The target, a DUF4286 domain-containing protein from unclassified Flavobacteriaceae: MILYNITCNVEAAAEKNWLEWVDPQLQEWSKSENLKSTTLLQLKSNSPSDEVIYALQFHIADPDILQKFLTKEEPLIKEEINKKFGESVLHFSSQLQILKEYQ

The starting binder, a nanobody (VHH), numbered sequentially along its chain: QVQLQESGGGLVQPGGSLRLSCAASGFDLFSFVTSWVRQAPGKGLEVVSDIIPLFGATYYADSVRGRFTISRDNAKNTLYLQMNSLKPEDTAVYYCAKRRFSGGRLTIDYRGPGTQVTVSS

In silico complex, binder last:
């Protein structure tokens, strides 16, 4: 199982509009046959901040399916984020391999 | 109050190594893009390396890639720069910086007073 993660650094002033957009967008993206599930996370922070960190997590069954996702879907996802929020959301992606899940 | 304090600079011979540290207070390193930035004599600021919130992906200027390593210790709220194979052109004041993304630009929000690194034979 592969976790494809997009970390989103969201300007606080844009947060409401970001959430209103990303929630239905993730629901639509989650219908892809290449995805096992999607998860929207917010990083809890101990410090006041003008920025909020979100993570968009895409669970992918194997490396072959990951390659299809990276070729066909991921560029469109990043393009939509940049088109709608390129001035207020900075994003970075990470690929993680899930080695084991314990009970 | 956001505060950043660099340390670990000094005089070193070419090919040598140094480790820089940056103690941060008033914010969590884990939650922001943080960077090492340097200013060589008579030059502008150059971003040397970035570390990203959450999973800590790292980015390096071409001039230091393969020689420098950025890291952080979230429990100590401390940022590090391991500098290996130092060259005279690495001579600069090195700053630790908290970055801010706004208006489509990644800018310096806060930085420390800096630490001098001098690489000389």
């Amino acid at each position: 199982m592969i976790l494809y993660n997009i970390t989103c650094n969201v300007e606080a002033a844009a947060e409401k509009n970001w959430l209103e957009w990303v929630d239905p967008q993730l629901q639509e993206w989650s219908k892809s046959e290449n995805l096992k599930s999607t998860t929207l996370l917010q990083l809890k922070s101990n410090s006041p901040s003008d920025e909020v960190i979100y993570a968009l997590q895409f669970h992918i069954a194997d490396p072959d399916i990951l390659q299809k996702f990276l070729t066909k879907e991921e560029p469109l996802i990043k393009e939509e984020i940049n088109k709608k929020f390129g001035e207020s959301v900075l994003h970075f992606s990470s690929q993680l391999q899930i080695l084991k899940e314990y009970q | 109050q956001v505060q950043l304090q660099e340390s670990g600079g000094g005089l070193v011979q070419p090919g040598g190594s140094l480790r820089l540290s940056c103690a941060a207070s008033g914010f969590d390193l884990f939650s922001f893009v943080t960077s090492w930035v340097r200013q060589a004599p008579g030059k502008g600021l150059e971003v040397v390396s970035d570390i990203i919130p959450l999973f800590g992906a790292t980015y390096y200027a071409d001039s230091v890639r393969g020689r420098f390593t950025i890291s952080r210790d979230n429990a100590k709220n401390t940022l590090y720069l391991q500098m290996n194979s130092l060259k005279p052109e690495d001579t600069a004041v090195y700053y630790c910086a908290k970055r801010r993304f706004s208006g489509g630009r990644l800018t310096i929000d806060y930085r420390g007073p800096g630490t001098q690194v001098t690489v000389s034979s």

The site lay mostly on the target's β-strands and took in the loops around S49 and E87. The nanobody's CDR1 rested against target L43, S49, E51 and F92. CDR2 lay across the strands at target N5, T7, I53, F92 and L96, while CDR3 met the target's acidic E11, D50 and E51 and the stretch from G86 to L90. All structures and outcomes here were computed rather than measured, with binding predicted from a model's score for the interface. Each design was made from, and compared with, the best one so far, called the parent.

The first design, S31D in CDR1, was predicted to be harmless but no improvement. The serine had only grazed target L43 and I53, whereas the aspartate formed a hydrogen bond to target S45. That bond may only have repaid the cost of taking a carboxylate partly out of water, and the swap was not kept.

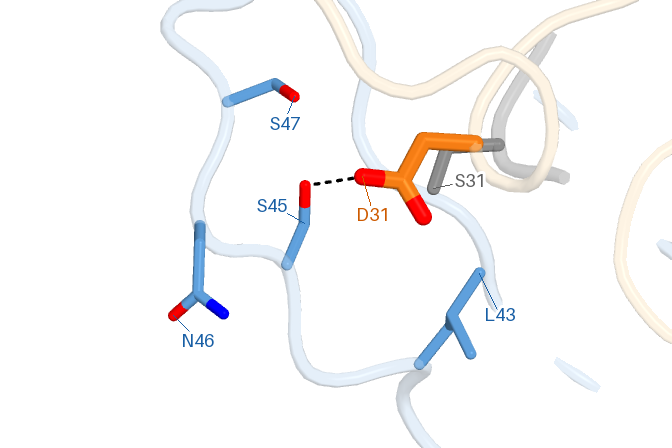
S31D near target L43 and S45, with the old side chain in gray, the new one in orange and target residues in blue. Only one of the repeated predictions is pictured each time, with dashes for its possible hydrogen bonds; a bond that most other predictions lack is treated as absent in the text.

F101L, in CDR3, was expected to reduce affinity and was dropped. The phenylalanine had lain against target G86, S88, V89 and L90. Leucine kept L90 and the backbone hydrogen bond to target E51, but shifted toward target N9 and E11. Nearby, binder S102 lost its bond to target E11 and binder G103 exchanged target E87 for E11, suggesting that the ring helped position the whole loop.

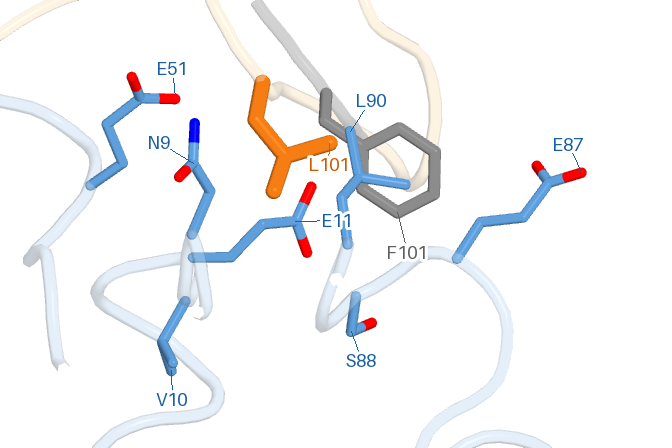
F101L among target N9, E11, E51, S88 and L90.

A57N, in CDR2, was superior by the score and became the parent. Alanine had made no lasting contact, but asparagine hydrogen-bonded to target S94 and to the backbone of target S93. An amide suits the free polar groups of a strand, and these bonds probably outweighed the packing lost between binder F32 and target E51, and between binder V33 and target F92.

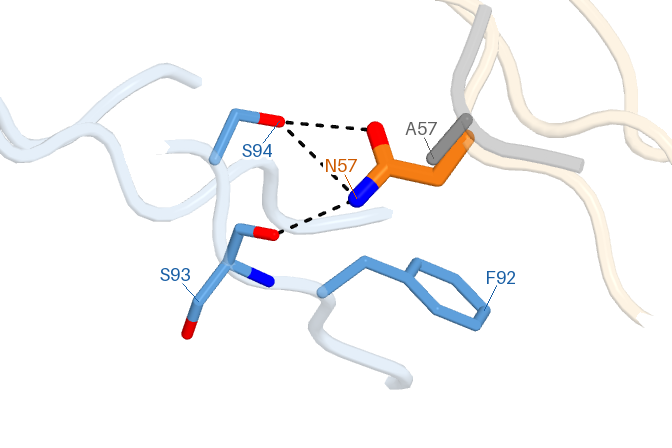
A57N beside target F92, S93 and S94.

On that parent, the CDR1 swap F32H was predicted to be helpful and was carried forward too. Phenylalanine had simply leaned on target S49, while histidine hydrogen-bonded to it. Binder V33 also regained target F92, and binder R100 gained a salt bridge to target E11. A smaller, more polar residue plausibly sat better against this polar loop.

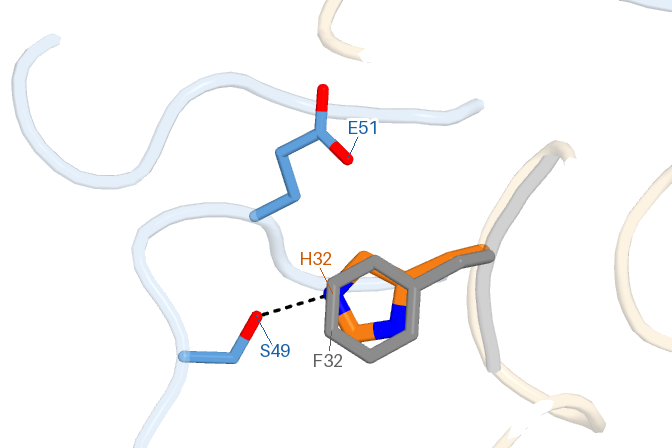
F32H beside target S49 and E51.

G103S, in CDR3, left predicted affinity about the same, so the parent remained A57N+F32H. Serine preserved the glycine's main-chain hydrogen bond with the backbone of target E87. The salt bridge from binder R100 to target E11 disappeared at no evident cost, which suggested that it contributed little.

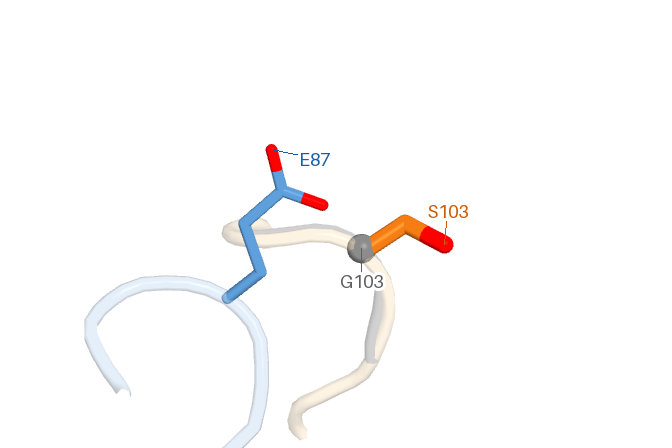
G103S next to target E87.

One residue along, G104Q was predicted to be very harmful and was discarded. This glycine had also bonded to the backbone of target E87, but glutamine held no stable contact. Binder Y59 came off target F92, binder R100 lost its packing against target D50, and binder F101 lost its bond to target E51. The loop may have needed glycine's small size or backbone freedom here.

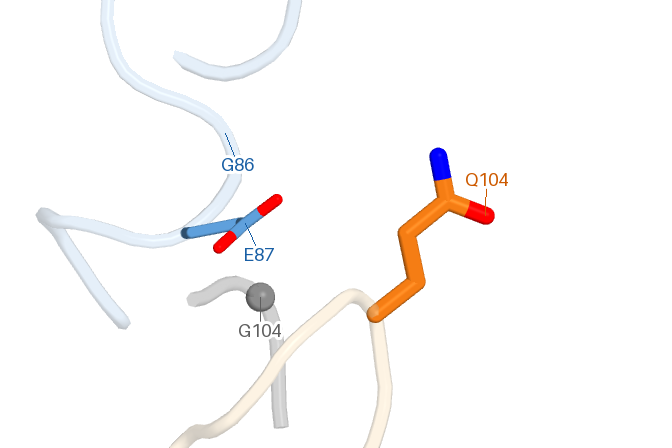
G104Q near target G86 and E87.

The F101S design was far inferior to the parent by the score. Serine retained the backbone bond to target E51 and contact with target L90, but gave up the ring's coverage of target G86 through V89. Binder R100 and S102 also let go of target E11. The backbone bond apparently could not compensate for the missing side-chain surface.

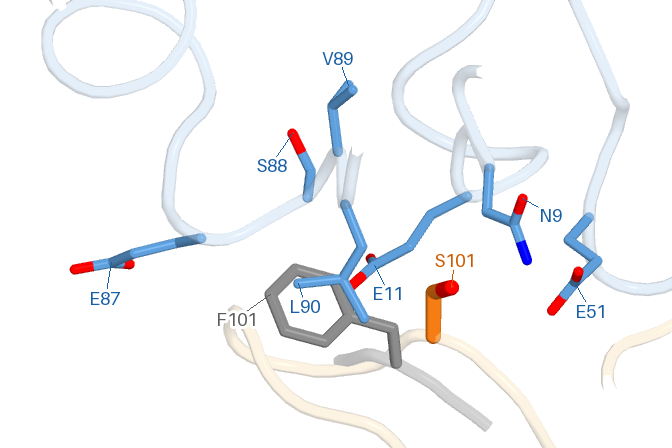
F101S with target E51 and the stretch from E87 to L90.

In CDR1, F30G was predicted to be harmless, though with no gain it was not adopted. The phenylalanine had rested on target L43, which glycine hardly reached. That hydrophobic contact therefore seemed peripheral, since an entire ring could go with little effect.

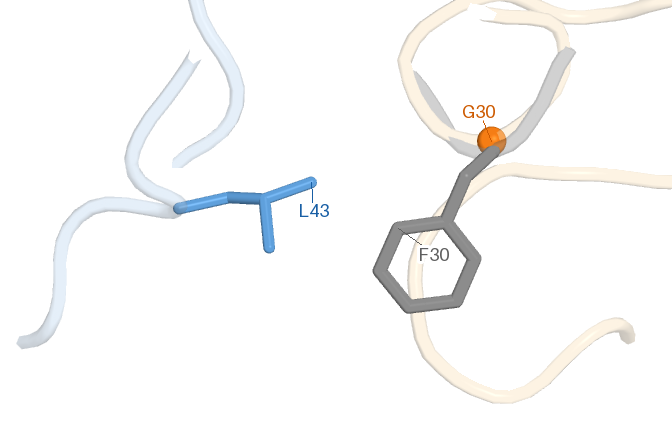
F30G beside target L43.

F101K was expected to reduce affinity sharply and was rejected. The model could not place this nanobody reliably, so there were no new contacts to interpret. Acidic target residues lay nearby, but a flexible, charged chain was presumably a poor substitute for a flat ring over target G86 to L90.

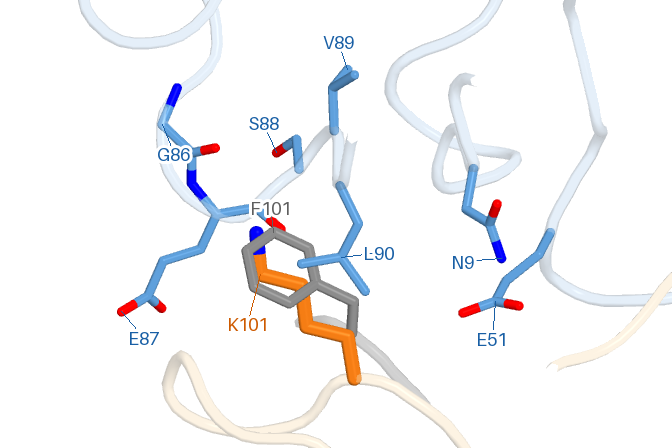
F101K with target E51 and the stretch from G86 to L90.

F30L made no appreciable difference to the score, and the parent stood. Leucine lay against target L43 as phenylalanine had. Together with the glycine result, this suggested that the size of binder residue 30 mattered little.

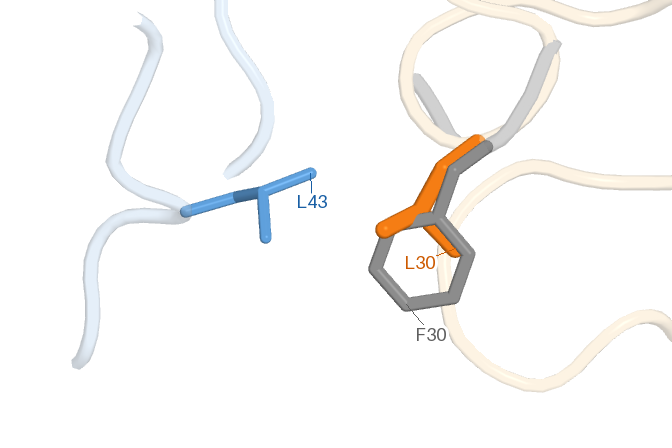
F30L beside target L43.

F101L was then made on the A57N+F32H parent, where it was predicted to be very harmful and was again dropped. Leucine once more turned toward target N9 and E11, keeping L90 but leaving G86 through V89. Binder H32, V33 and R100 lost their links to target S49, F92 and E11, respectively. The penalty was larger than before, perhaps because this parent had more to lose, and hydrophobicity alone did not seem to replace the ring.

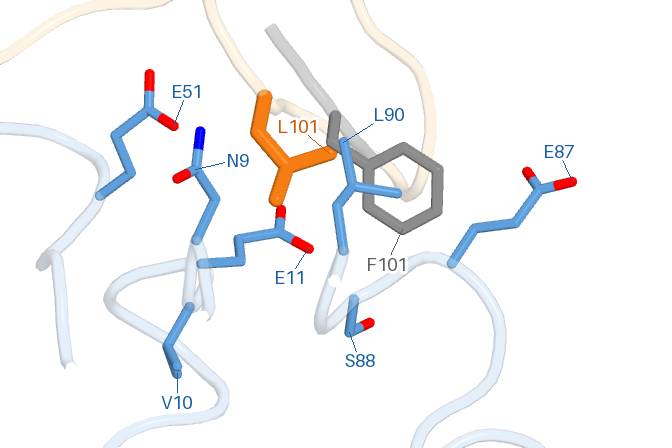
F101L among target N9, E11, E87, S88 and L90.

S102R, in CDR3, was expected neither to enhance nor to reduce affinity, and was not retained. The serine's hydrogen bond to target E11 became a salt bridge with the same residue. Surface charge pairs often yield little once desolvation and the ordering of a long side chain are paid for, which may have applied here.

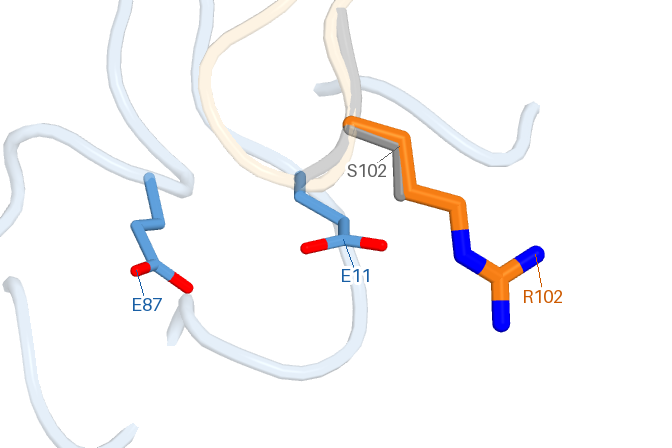
S102R near target E11 and E87.

The CDR2 swap L54K was far inferior by the score and was set aside. Leucine had sat against target T7, and the lysine design had no dependable bound arrangement. Placing a charge against the strand face, where a nonpolar group had been, was a likely cause, though no contacts could confirm it.

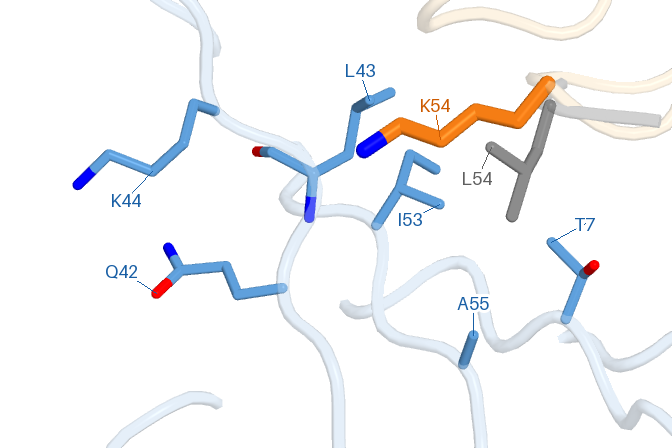
L54K, laid onto the parent's pose, near target T7, L43, I53 and A55.

H32S was predicted to be harmless, with no advantage, so histidine stayed. Serine lost the hydrogen bond to target S49 and found no steady partner, while binder F55 picked up target S94. The earlier gain from F32H may thus have owed more to removing phenylalanine than to making that bond.

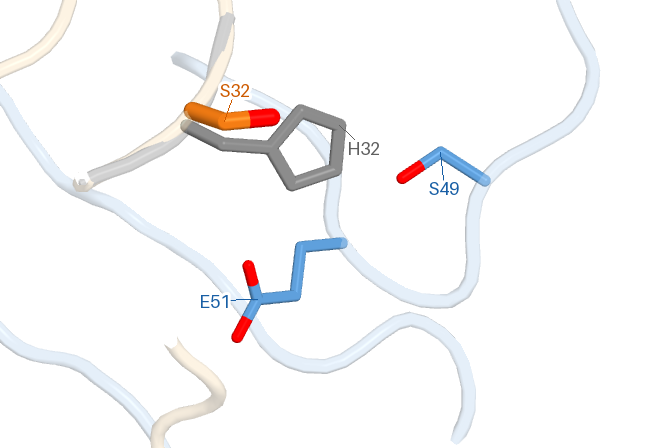
H32S beside target S49 and E51.

I52A, in CDR2, was expected to enhance affinity and joined A57N+F32H in the parent. Alanine still touched target F92, as isoleucine had, and the neighbouring binder P53 now reached that ring too. Trimming the branched side chain probably let the loop settle more closely around it.

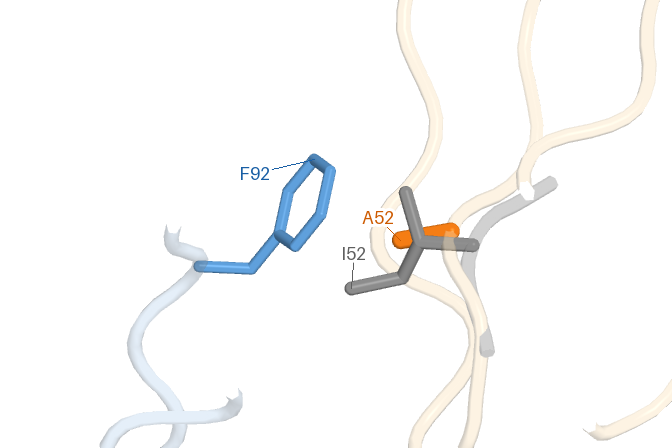
I52A against target F92.

S31G scored level with this parent and was not taken up. Glycine, like serine, only brushed target L43 and I53. With aspartate also neutral earlier, binder position 31 looked like a tolerant spot on the rim.

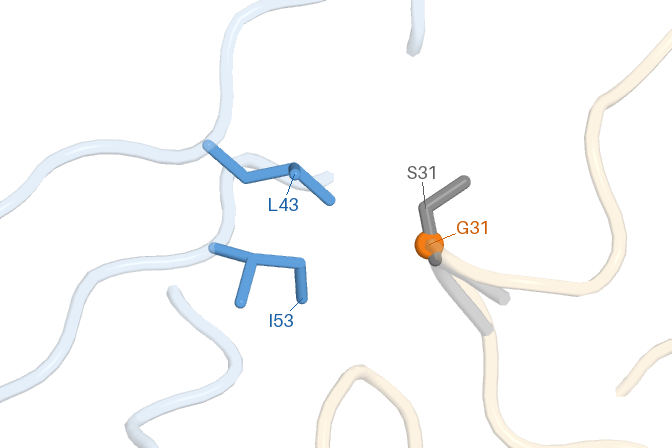
S31G near target L43 and I53.

F55N, in CDR2, was predicted to be very harmful, leaving the parent in place. The phenylalanine had spread over target N5, S94 and L96, whereas asparagine merely skimmed target N5, T7 and S94 and missed L96. Although much of this patch was polar, it seemed to favor a broad nonpolar surface over a small amide.

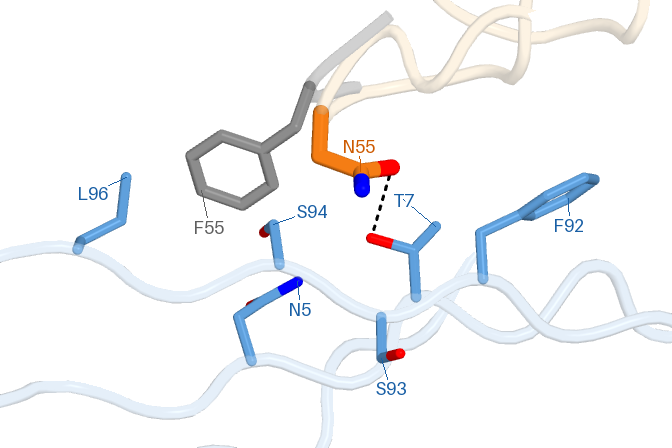
F55N among target N5, T7, S94 and L96.

The best design overall was F32H+I52A+A57N, far superior to the start by the score and with a confidently predicted interface: QVQLQESGGGLVQPGGSLRLSCAASGFDLFSHVTSWVRQAPGKGLEVVSDIAPLFGNTYYADSVRGRFTISRDNAKNTLYLQMNSLKPEDTAVYYCAKRRFSGGRLTIDYRGPGTQVTVSS

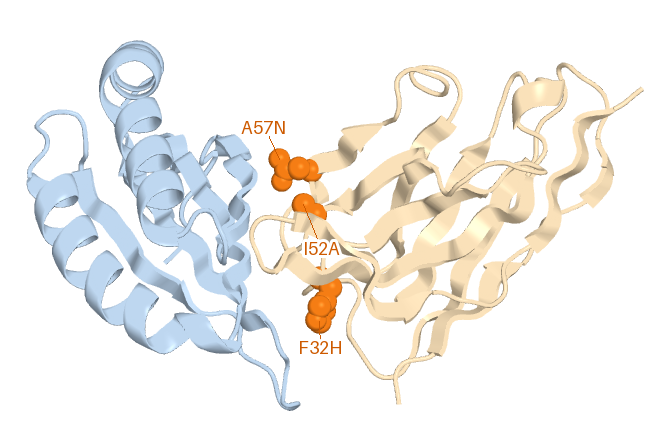
The final complex, with the target in pale blue, the binder in pale orange and the side chains changed by F32H+I52A+A57N as orange spheres.

For this target, the predictions favored a binder anchored through CDR2 and CDR3. They preferred phenylalanine at binder 101 over target G86 to L90, phenylalanine at binder 55 across target N5, S94 and L96, and nonpolar leucine at binder 54 against target T7. Glycine was favored at binder 104, pairing with the backbone of target E87. Around these anchors, they rewarded a small residue at binder 52 beside target F92, an amide at binder 57 reaching the backbone of target S93, and a modest polar residue at binder 32 near target S49. Binder R100 and L106 also held target D50 and L90, respectively, but were never varied.

Binder positions 30, 31, 102 and 103 tolerated the swaps tried, and a new hydrogen bond or salt bridge there brought no predicted gain. What the predictions argued against was replacing either anchoring ring with a smaller or polar side chain, putting lysine at binder 54 or 101, and adding bulk at binder 104.